Biochemist: The target is a polymerase nucleotidyl transferase domain-containing protein from Candidatus Moranbacteria: MTKIQGLENYKSVEIQNTILSHIDYLREHFYLEDLDFSIQGIIPFGSRILGFPGRESDLDIKIQYIGSAREDDLFNALNNKKTRLNIEDIEVDFYPEKILTNC

The starting antibody Fv, numbered sequentially along its heavy (HC) and light (LC) chains, is: VH: EVHLVESGGALVKPGGSLKLSCAASGFTIDNAVMSWVRQTPDKRLEWVATIGIDPSNIYYPDSVKGQFTISRDNAKNTLYLQMSSLKSEDTAMYYCSILVKLSGEYWGQGTSVTVSS VL: DVLMTQTPLSLPVSLGDQASISCKSSQSLQLSELNTYLEWYLQKPGQSPKLLVYKVSKRASGVPDRFSGSGSGTDFTLKISRVEAEDLGTYYCFQDSHDPDAFGGGTKLEIK

Co-folded model of the target and the binder:
């Protein structure tokens, strides 16, 4: 289980559930109706995982998904200034990654 | 079903302060994106504040930054705009708005602020 | 800052005419293929603004299909195929692609 620097008091499942709840809220309240995506993985990465963040470093989160949505469309929808998530004052940056579909 | 009611608009002397309220009903504003937009007497619309899903995400244009403060009280289901150091150019009808699912964007009827010596 | 320029400022029409309103931005509003946050509002006299079109061309709930939005990049158009009395008022474009958010100056649709 990978620890996230600055969020060591949270279980990985708590971070994942927070992110999933946030994205579910976005589906309900933002212009996401034309983005077809189903989340398959939520993977922290970047400086807070590698152990060298500054105090103000963002939390980088890879969102692995299947569906027809383009990565750049999903990136802009998830990282909008109005939709952006913070966890304990740490800004979350989402990086969508389309993975192999079986259709 | 969503209804927004603005209040608190008044006639104020230059340099004064005023706190506007926007009471919401038919929808819980917890984690909603909400904004204040003003319409000046010449009918131009100007965005003046937004509070994001996360309430720490607060944005203002440079024209009111440091002068206006947006806030939200989820227990009262109410959005606020604290205005200070008011000037004649702040004279406007002030609307609040909320974005709701499936292309629903709701606006109140506005509250009038007049800054006059 | 993004400057939003609407033309014309006033558009006199007869009922049943087609109307066309232009909105130009000083920067591209396209962030990605599906994400161009350009909106159109109608404000009828004595009322607050009401959303007509979002994401350039998508009609908001309850908006008649005689309204159509189009355009890309920096150039956008709202068309009304057959103007009705209820369509009279001031139309505003609005961009939410870049900070700060910005409205156009408005186009008043009025009877000749």
């Amino acid at each position: 289980m990978t620890k996230i620097q600055g969020l060591e008091n949270y279980k990985s499942v708590e971070i994942q559930n927070t992110i999933l709840s946030h994205i579910d809220y976005l589906r309900e309240h933002f212009y996401l109706e034309d983005l077809d995506f189903s989340i398959q993985g939520i993977i922290p990465f970047g400086s807070r995982i590698l152990g060298f963040p500054g105090r103000e470093s963002d939390l980088d989160i890879k969102i692995q998904y299947i569906g027809s949505a383009r990565e750049d469309d999903l990136f802009n929808a998830l990282n909008n200034k109005k939709t952006r998530l913070n966890i304990e004052d740490i800004e979350v940056d989402f990086y969508p990654e389309k993975i192999l579909t079986n259709c | 079903e969503v209804h927004l009611v603005e209040s608190g608009g008044a006639l104020v002397k230059p340099g004064g302060s005023l706190k506007l309220s926007c009471a919401a009903s038919g929808f819980t504003i917890d984690n909603a994106v909400m904004s204040w937009v003003r319409q000046t007497p010449d009918k131009r619309l100007e965005w003046v504040a937004t509070i994001g899903i996360d309430p720490s995400n607060i944005y203002y244009p440079d024209s009111v930054k440091g002068q206006f403060t947006i806030s939200r009280d989820n227990a009262k289901n109410t959005l606020y705009l604290q205005m200070s150091s008011l000037k004649s150019e702040d004279t406007a009808m002030y609307y609040c708005s909320i974005l709701v699912k499936l292309s629903g964007e709701y606006w109140g009827q506005g509250t009038s602020v007049t800054v006059s010596s | 800052d993004v400057l939003m320029t609407q033309t014309p400022l006033s558009l006199p029409v007869s009922l049943g005419d087609q109307a066309s309103i232009s909105c130009k931005s000083s920067q591209s509003l396209q962030l990605s293929e599906l994400n161009t946050y350009l909106e159109w509002y109608l404000q009828k006299p004595g009322q607050s603004p009401k959303l007509l079109v979002y994401k350039v061309s998508k009609r908001a709930s309850g908006v008649p299909d005689r309204f159509s939005g189009s355009g890309s990049g920096t150039d956008f158009t709202l068309k009304i195929s057959r103007v009705e009395a209820e369509d009279l008022g001031t139309y505003y474009c609005f961009q939410d692609s870049h900070d700060p958010d910005a409205f156009g100056g408005g186009t008043k649709l009025e009877i000749k």

Structural biologist: Every structure and every effect on binding here comes from computation rather than experiment.

Biochemist: Can I order HC Lys101Thr + LC Glu33Asn + LC Asn35Gly without losing predicted binding? HC Lys101 rests against target Glu28 and His29, LC Glu33 pairs with target Arg70, and LC Asn35 contacts target Asp73 and Asn76.

Structural biologist: No, predicted binding drops sharply. The variant has no reliable placement on the target, and no single mutation can be blamed.

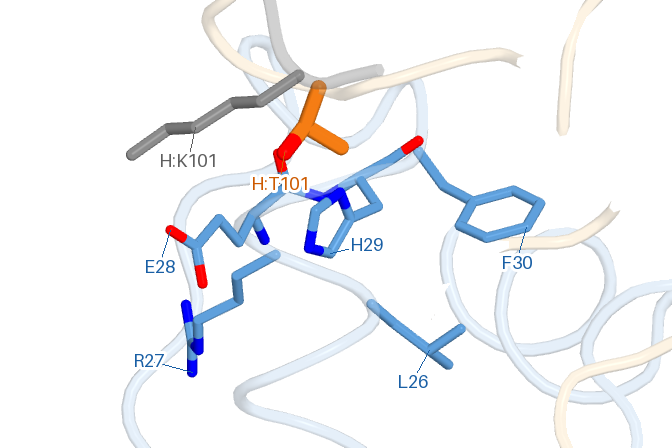
HC Lys101Thr is overlaid on the earlier pose near target Glu28 and His29, with the old side chain gray, the new orange and the target blue. Throughout, dashed lines are the polar contacts of just the one model drawn; the description keeps to bonds found in a majority of the models.

Biochemist: Which is predicted to bind more tightly, the starting design or HC Ser103Gly + LC Leu31Arg + LC Ser32Ile? HC Ser103 makes no lasting contact, the LC Leu31 backbone hydrogen-bonds to target Asn76, and LC Ser32 to target Asp73 and Asn76.

Structural biologist: The starting design, by a wide predicted margin. The variant's binding mode is uncertain. Losing the LC Ser32 hydroxyl may contribute, but the mutations come together.

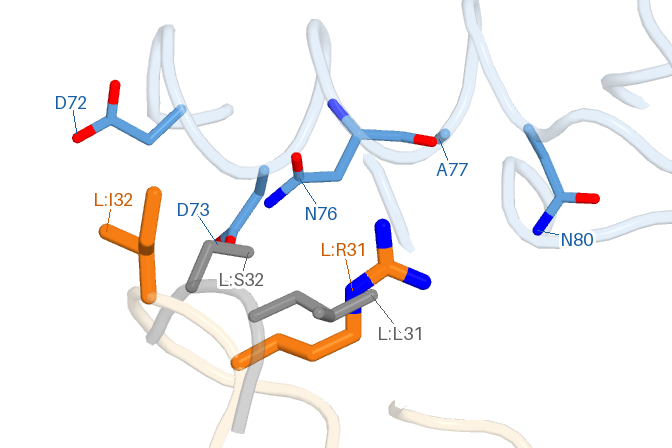
LC Ser32Ile and LC Leu31Arg appear beside target Asp72, Asp73 and Asn76.

Biochemist: LC Tyr37, in CDR-L1, lies against target Tyr31. What's the effect of LC Tyr37Leu?

Structural biologist: Positive, and strongly so in the prediction, making this the working design. Leucine only grazes target Asn80, while HC Val33 and HC Ile53 now meet target Tyr31. HC Leu99 loses target Phe30, and LC Asp101 its salt bridge to target Lys81. Removing the bulky ring may let the target settle better against the heavy chain.

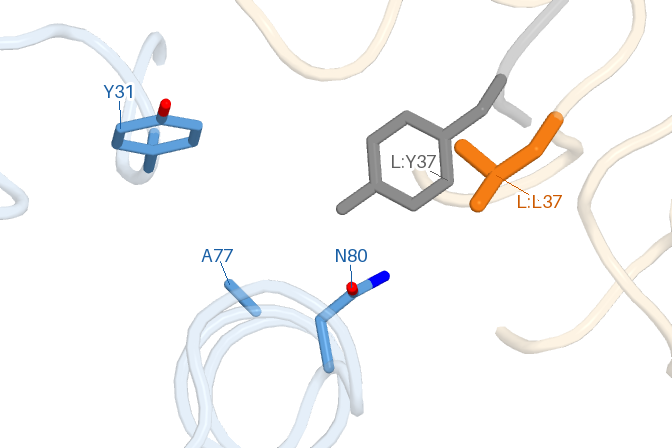
LC Tyr37Leu is shown with target Tyr31, Ala77 and Asn80.

Biochemist: Evaluate HC Asn31Arg + HC Ala32His + LC Asp101Tyr against the working design. HC Asn31 contacts target Tyr25, HC Ala32 has no consistent partner, and LC Asp101 forms a salt bridge with target Lys82.

Structural biologist: It is predicted to underperform badly, and no dependable complex emerges. Removing the charge facing target Lys82 is one possible cause, crowding in CDR-H1 another.

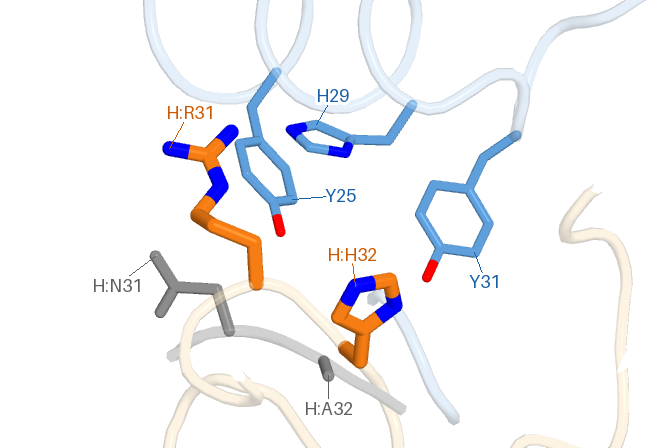
HC Asn31Arg and HC Ala32His are overlaid on the earlier pose near target Tyr25, His29 and Tyr31.

Biochemist: Does HC Ala32His alone, at that noncontacting position, sacrifice modelled binding strength?

Structural biologist: Yes, much of the predicted strength goes, and the docking becomes uncertain. With no contact to lose, I suspect the larger ring fits poorly in this version of the loop.

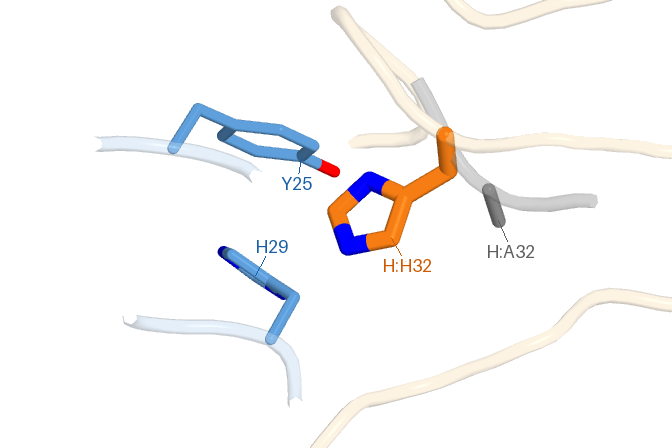
HC Ala32His appears near target Tyr25 and His29.

Biochemist: Can I safely order HC Asn57Ser + LC Ser32Asn + LC Glu33Tyr? HC Asn57 hydrogen-bonds to the target's Asn86 and Arg84 backbone, LC Ser32 to target Asp73 and Asn76, and LC Glu33 pairs with target Arg70.

Structural biologist: No, binding is expected to fall steeply, with no trustworthy pose. Three sets of polar contacts are altered at once, and any could matter.

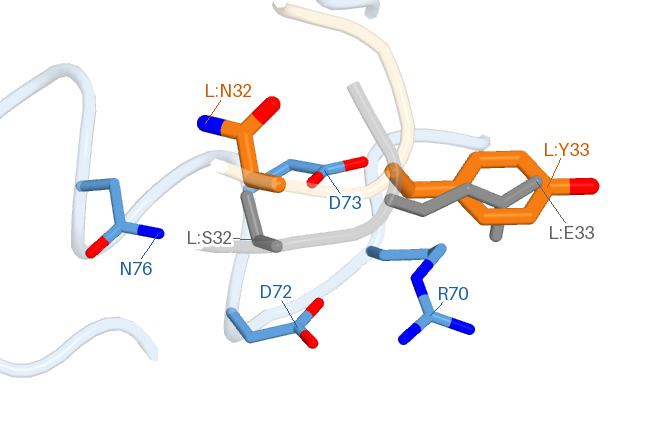
LC Glu33Tyr and LC Ser32Asn are shown with target Arg70, Asp73 and Asn76.

Biochemist: Besides pairing with target Arg70, LC Glu33 sits near the like charge of target Asp73. Which is expected to bind more tightly, LC Glu33Asp or the working design?

Structural biologist: The working design is predicted to, by far. The variant cannot be placed reliably. Aspartate keeps the charge but is one carbon shorter, so reach toward target Arg70 probably matters.

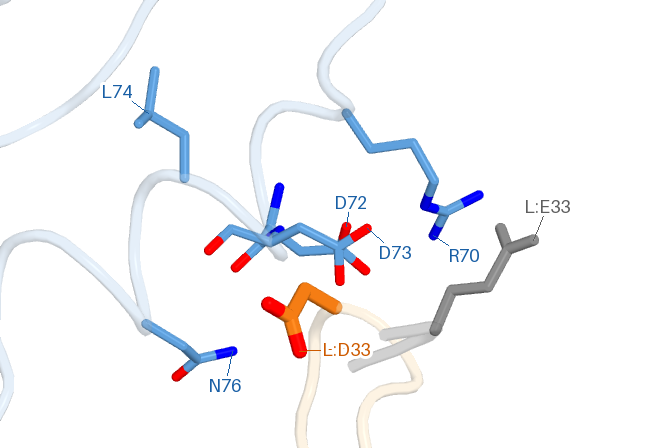
LC Glu33Asp is overlaid on the earlier pose beside target Arg70 and Asp73.

Biochemist: What does HC Asn31Ser + LC Asp99Asn + LC Asp101Asn do? HC Asn31 touches target Tyr25, and the two CDR-L3 aspartates pair with target Lys81 and Lys82.

Structural biologist: Negative, with a large computed loss and an unresolved interface. The amides keep the aspartates' shape but cannot form salt bridges, a plausible cause, although the HC mutation may share responsibility.

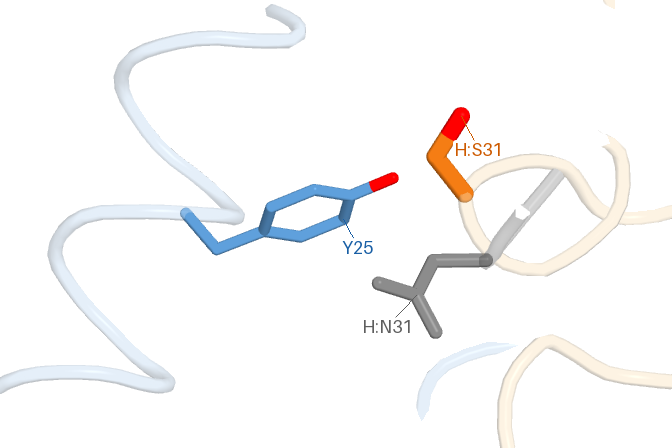
HC Asn31Ser is overlaid on the earlier pose next to target Tyr25.

Biochemist: How does HC Asp30Glu + HC Thr50Gly + LC Asp101Asn measure up? HC Asp30 brushes target Tyr25, while HC Thr50 and LC Asp101 both engage target Lys82.

Structural biologist: It is predicted to fall far short of the working design. No pose is convincing, but target Lys82 would presumably lose both a packing partner and a countercharge.

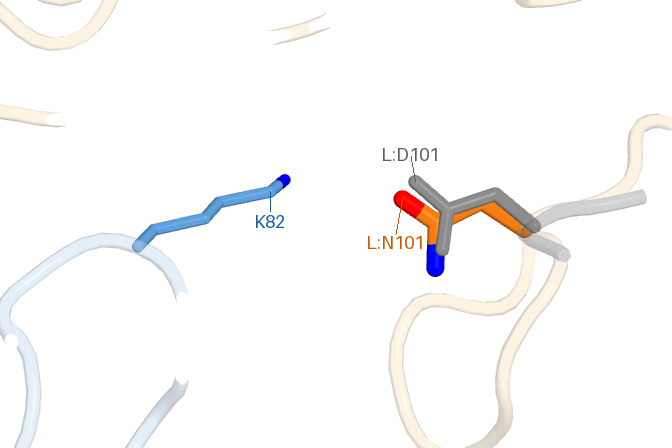
LC Asp101Asn is shown with target Lys82.

Biochemist: HC Leu102, in CDR-H3, nestles among target Tyr31, Asn80 and Lys82. Does HC Leu102Phe sacrifice predicted strength?

Structural biologist: Yes, modelled binding weakens. Phenylalanine trades those three contacts for target Phe30. The flat, larger ring probably cannot fit where branched leucine does.

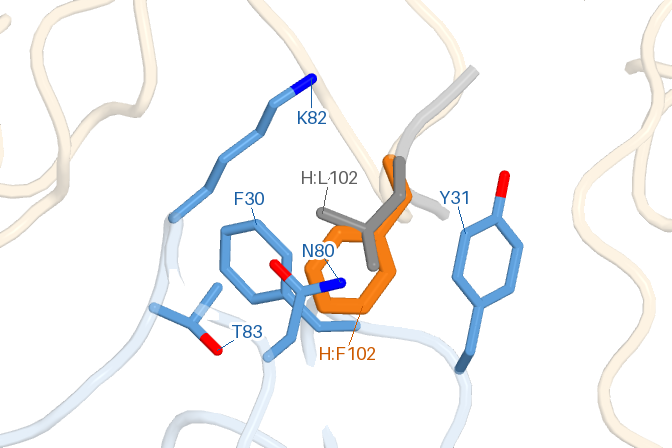
HC Leu102Phe appears among target Phe30, Tyr31, Asn80 and Lys82.

Biochemist: Can I order HC Asp30Ser without losing modelled binding? That aspartate lightly touches target Tyr25.

Structural biologist: Yes, predicted binding holds about steady. Serine makes no persistent contact, suggesting this edge position contributes little. The working design keeps aspartate.

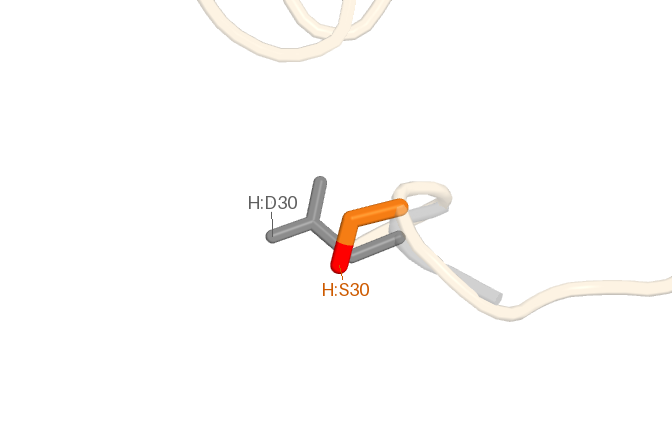
HC Asp30Ser is shown with no target residue close enough to draw.

Biochemist: LC Ser32 sits against target Asp72 and hydrogen-bonds to target Asp73 and Asn76. Which is predicted to bind more tightly, LC Ser32Val or the working design?

Structural biologist: The working design, by a large computed margin. Valine leaves the pose in doubt, as do the combinations carrying isoleucine or asparagine here. This polar spot seems to need both serine's small size and its hydroxyl.

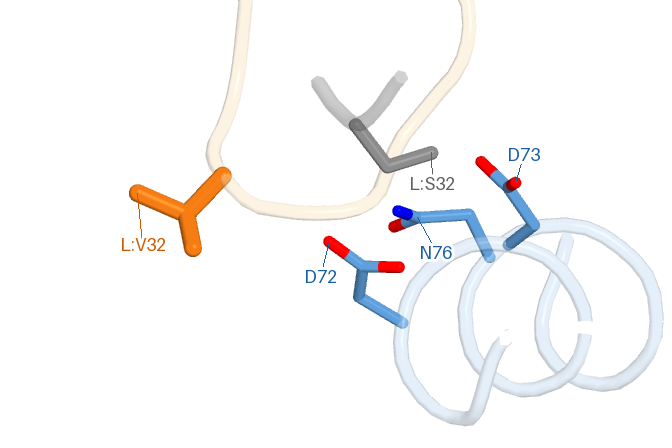
LC Ser32Val is overlaid on the earlier pose near target Asp72, Asp73 and Asn76.

Biochemist: What's the effect of HC Asn31Arg + HC Ala32His + HC Gly104Met? HC Asn31 meets target Tyr25 through packing and a backbone hydrogen bond; the other two have no regular contacts.

Structural biologist: Positive, by prediction, and this becomes the working design. Arginine keeps both interactions, histidine skims target Tyr25 and His29, and methionine finds no stable target partner. HC Leu99 loses its contact with target Lys82. These contacts don't explain the gain. Since histidine alone is predicted to be harmful, its effect apparently depends on one or both accompanying mutations.

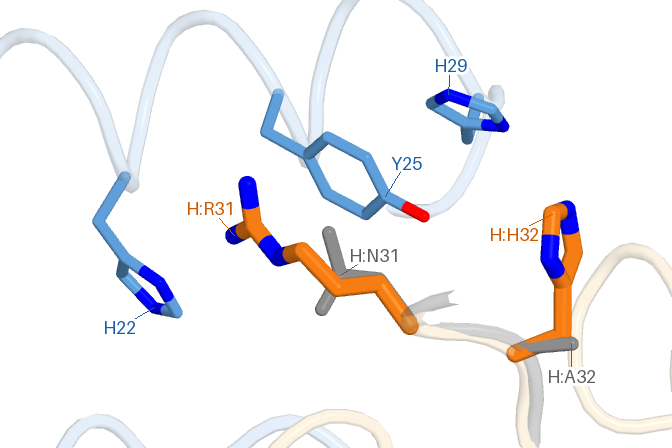
HC Asn31Arg and HC Ala32His appear beside target His22, Tyr25 and His29.

Biochemist: Evaluate HC Asp54Leu + HC Ser56Asp + LC Asp99Trp. Both CDR-H2 residues hydrogen-bond to target Asn86, and LC Asp99 pairs with target Lys81.

Structural biologist: It is predicted to underperform severely. Leucine touches target Leu85, the new aspartate lies against target Asn86 near the like charge of target Asp89, and tryptophan meets target Lys81 without a salt bridge. HC Asn57 also loses its hydrogen bond to target Asn86. Packing probably cannot replace these polar interactions, though each mutation's share is unknown.

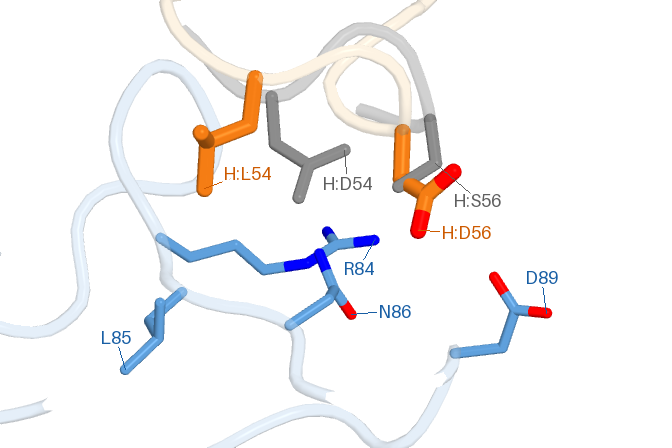
HC Asp54Leu and HC Ser56Asp are shown with target Leu85, Asn86 and Asp89.

Biochemist: HC Arg31 lies against target Tyr25 and hydrogen-bonds to it through the backbone. Does HC Arg31Leu sacrifice computed strength?

Structural biologist: Yes, predicted strength falls a long way. Leucine keeps both contacts, so they offer no explanation. Arginine's charge or its influence on the loop might matter.

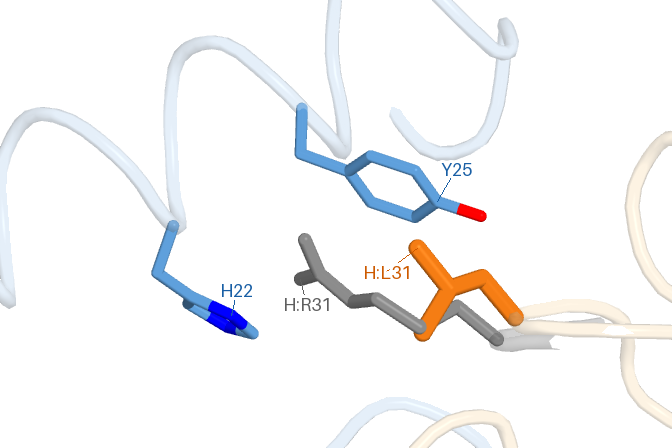
HC Arg31Leu appears near target His22 and Tyr25.

Biochemist: LC Tyr54, in the framework, just reaches target Glu33. Can I order LC Tyr54Phe without worry?

Structural biologist: No, binding is expected to drop. Phenylalanine has no lasting target contact. The missing hydroxyl, which can hydrogen-bond to target Glu33 as in the starting design, is the likely reason.

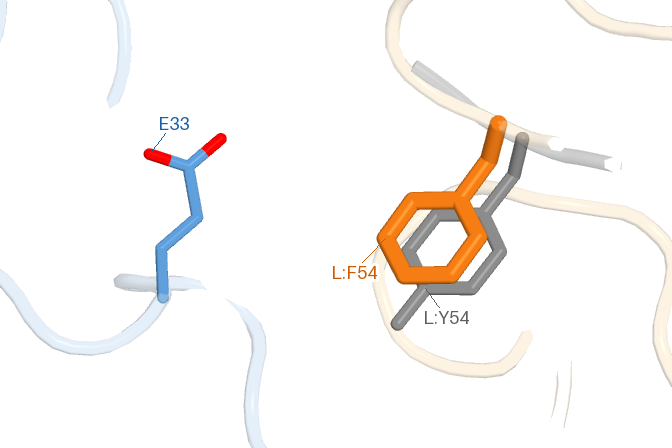
LC Tyr54Phe is shown with target Glu33.

Biochemist: LC Asn35, in CDR-L1, rests on target Asn76. Which is expected to bind more tightly, LC Asn35Phe or the working design?

Structural biologist: The variant is predicted to, and it becomes the working design. Phenylalanine spreads across target Asp73, Asn76 and Ala77. Its ring probably covers more of this helix face than the small amide can.

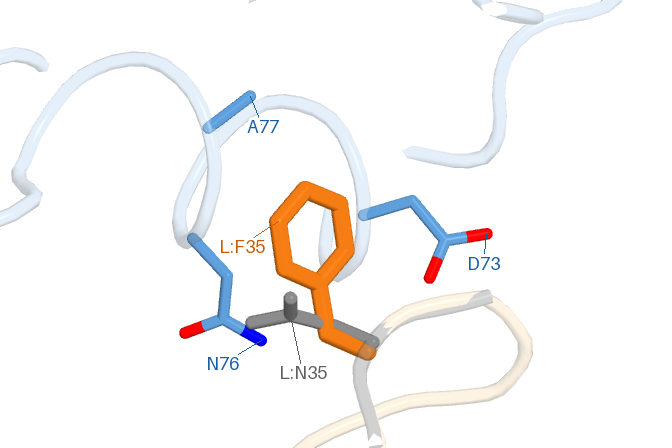
LC Asn35Phe appears beside target Asp73, Asn76 and Ala77.

Biochemist: HC Lys101 now touches target Phe30 and forms a salt bridge with target Glu33. How does HC Lys101Arg compare?

Structural biologist: It roughly matches the working design in predicted binding, so lysine stays. Arginine keeps target Phe30 but loses the salt bridge, suggesting that pairing is dispensable.

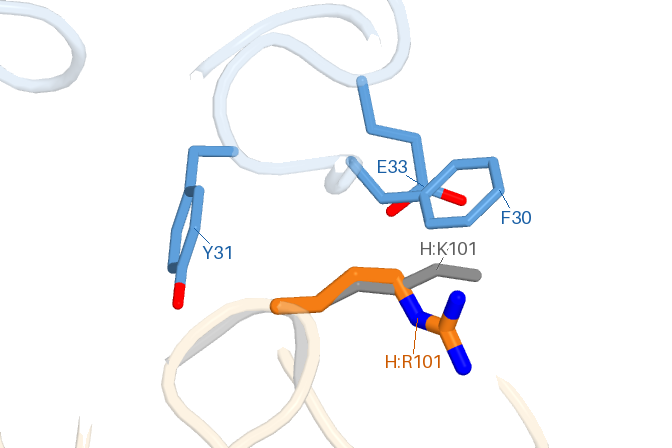
HC Lys101Arg is shown with target Phe30, Tyr31 and Glu33.

Biochemist: Which design is best overall?

Structural biologist: The one carrying HC Asn31Arg + HC Ala32His + HC Gly104Met + LC Asn35Phe + LC Tyr37Leu. Its interface is confidently modelled, and its predicted binding is far better than at the start: VH: EVHLVESGGALVKPGGSLKLSCAASGFTIDRHVMSWVRQTPDKRLEWVATIGIDPSNIYYPDSVKGQFTISRDNAKNTLYLQMSSLKSEDTAMYYCSILVKLSMEYWGQGTSVTVSS VL: DVLMTQTPLSLPVSLGDQASISCKSSQSLQLSELFTLLEWYLQKPGQSPKLLVYKVSKRASGVPDRFSGSGSGTDFTLKISRVEAEDLGTYYCFQDSHDPDAFGGGTKLEIK

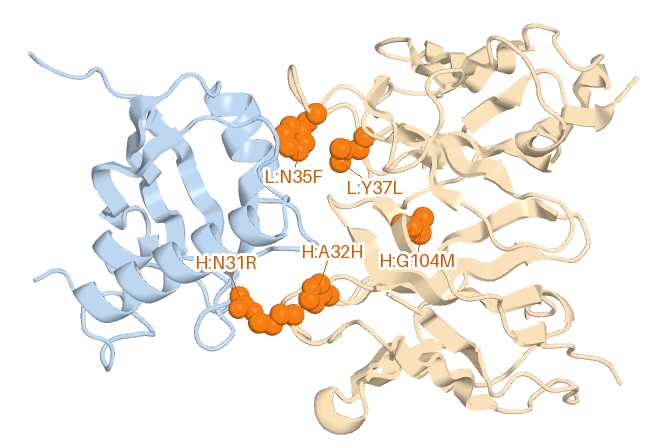
The whole final complex shows the target in pale blue, the binder in pale orange and side chains differing from the start as orange spheres.

Biochemist: What does this target want from a binder?

Structural biologist: Along the target's stretch from Arg70 to Ala77, the predictions favor a small hydroxyl at LC Ser32, a long acidic side chain at LC Glu33 and an aromatic ring at LC Phe35. They prefer leucine to an aromatic ring at LC position 37 and HC position 102, and tyrosine at LC position 54, facing target Glu33. Beside target Tyr25 they favor HC Arg31, with HC His32 and HC Met104 supported only as part of that trio.

They also favor keeping LC Asp96, Asp99 and Asp101 opposite target Lys81 and Lys82, and the hydrogen-bonding HC Asp54, Ser56 and Asn57 around target Asn86, although that evidence comes only from modelled contacts and combined mutations. HC Ile53 supplies hydrophobic packing against target Tyr25 and Tyr31. There is some freedom at HC Asp30, which accepts serine, and HC Lys101, which accepts arginine.

The predictions argue against enlarging LC Ser32, shortening LC Glu33, neutralizing the CDR-L3 acids, introducing HC His32 alone, or trading the polar CDR-H2 contacts for hydrophobic bulk.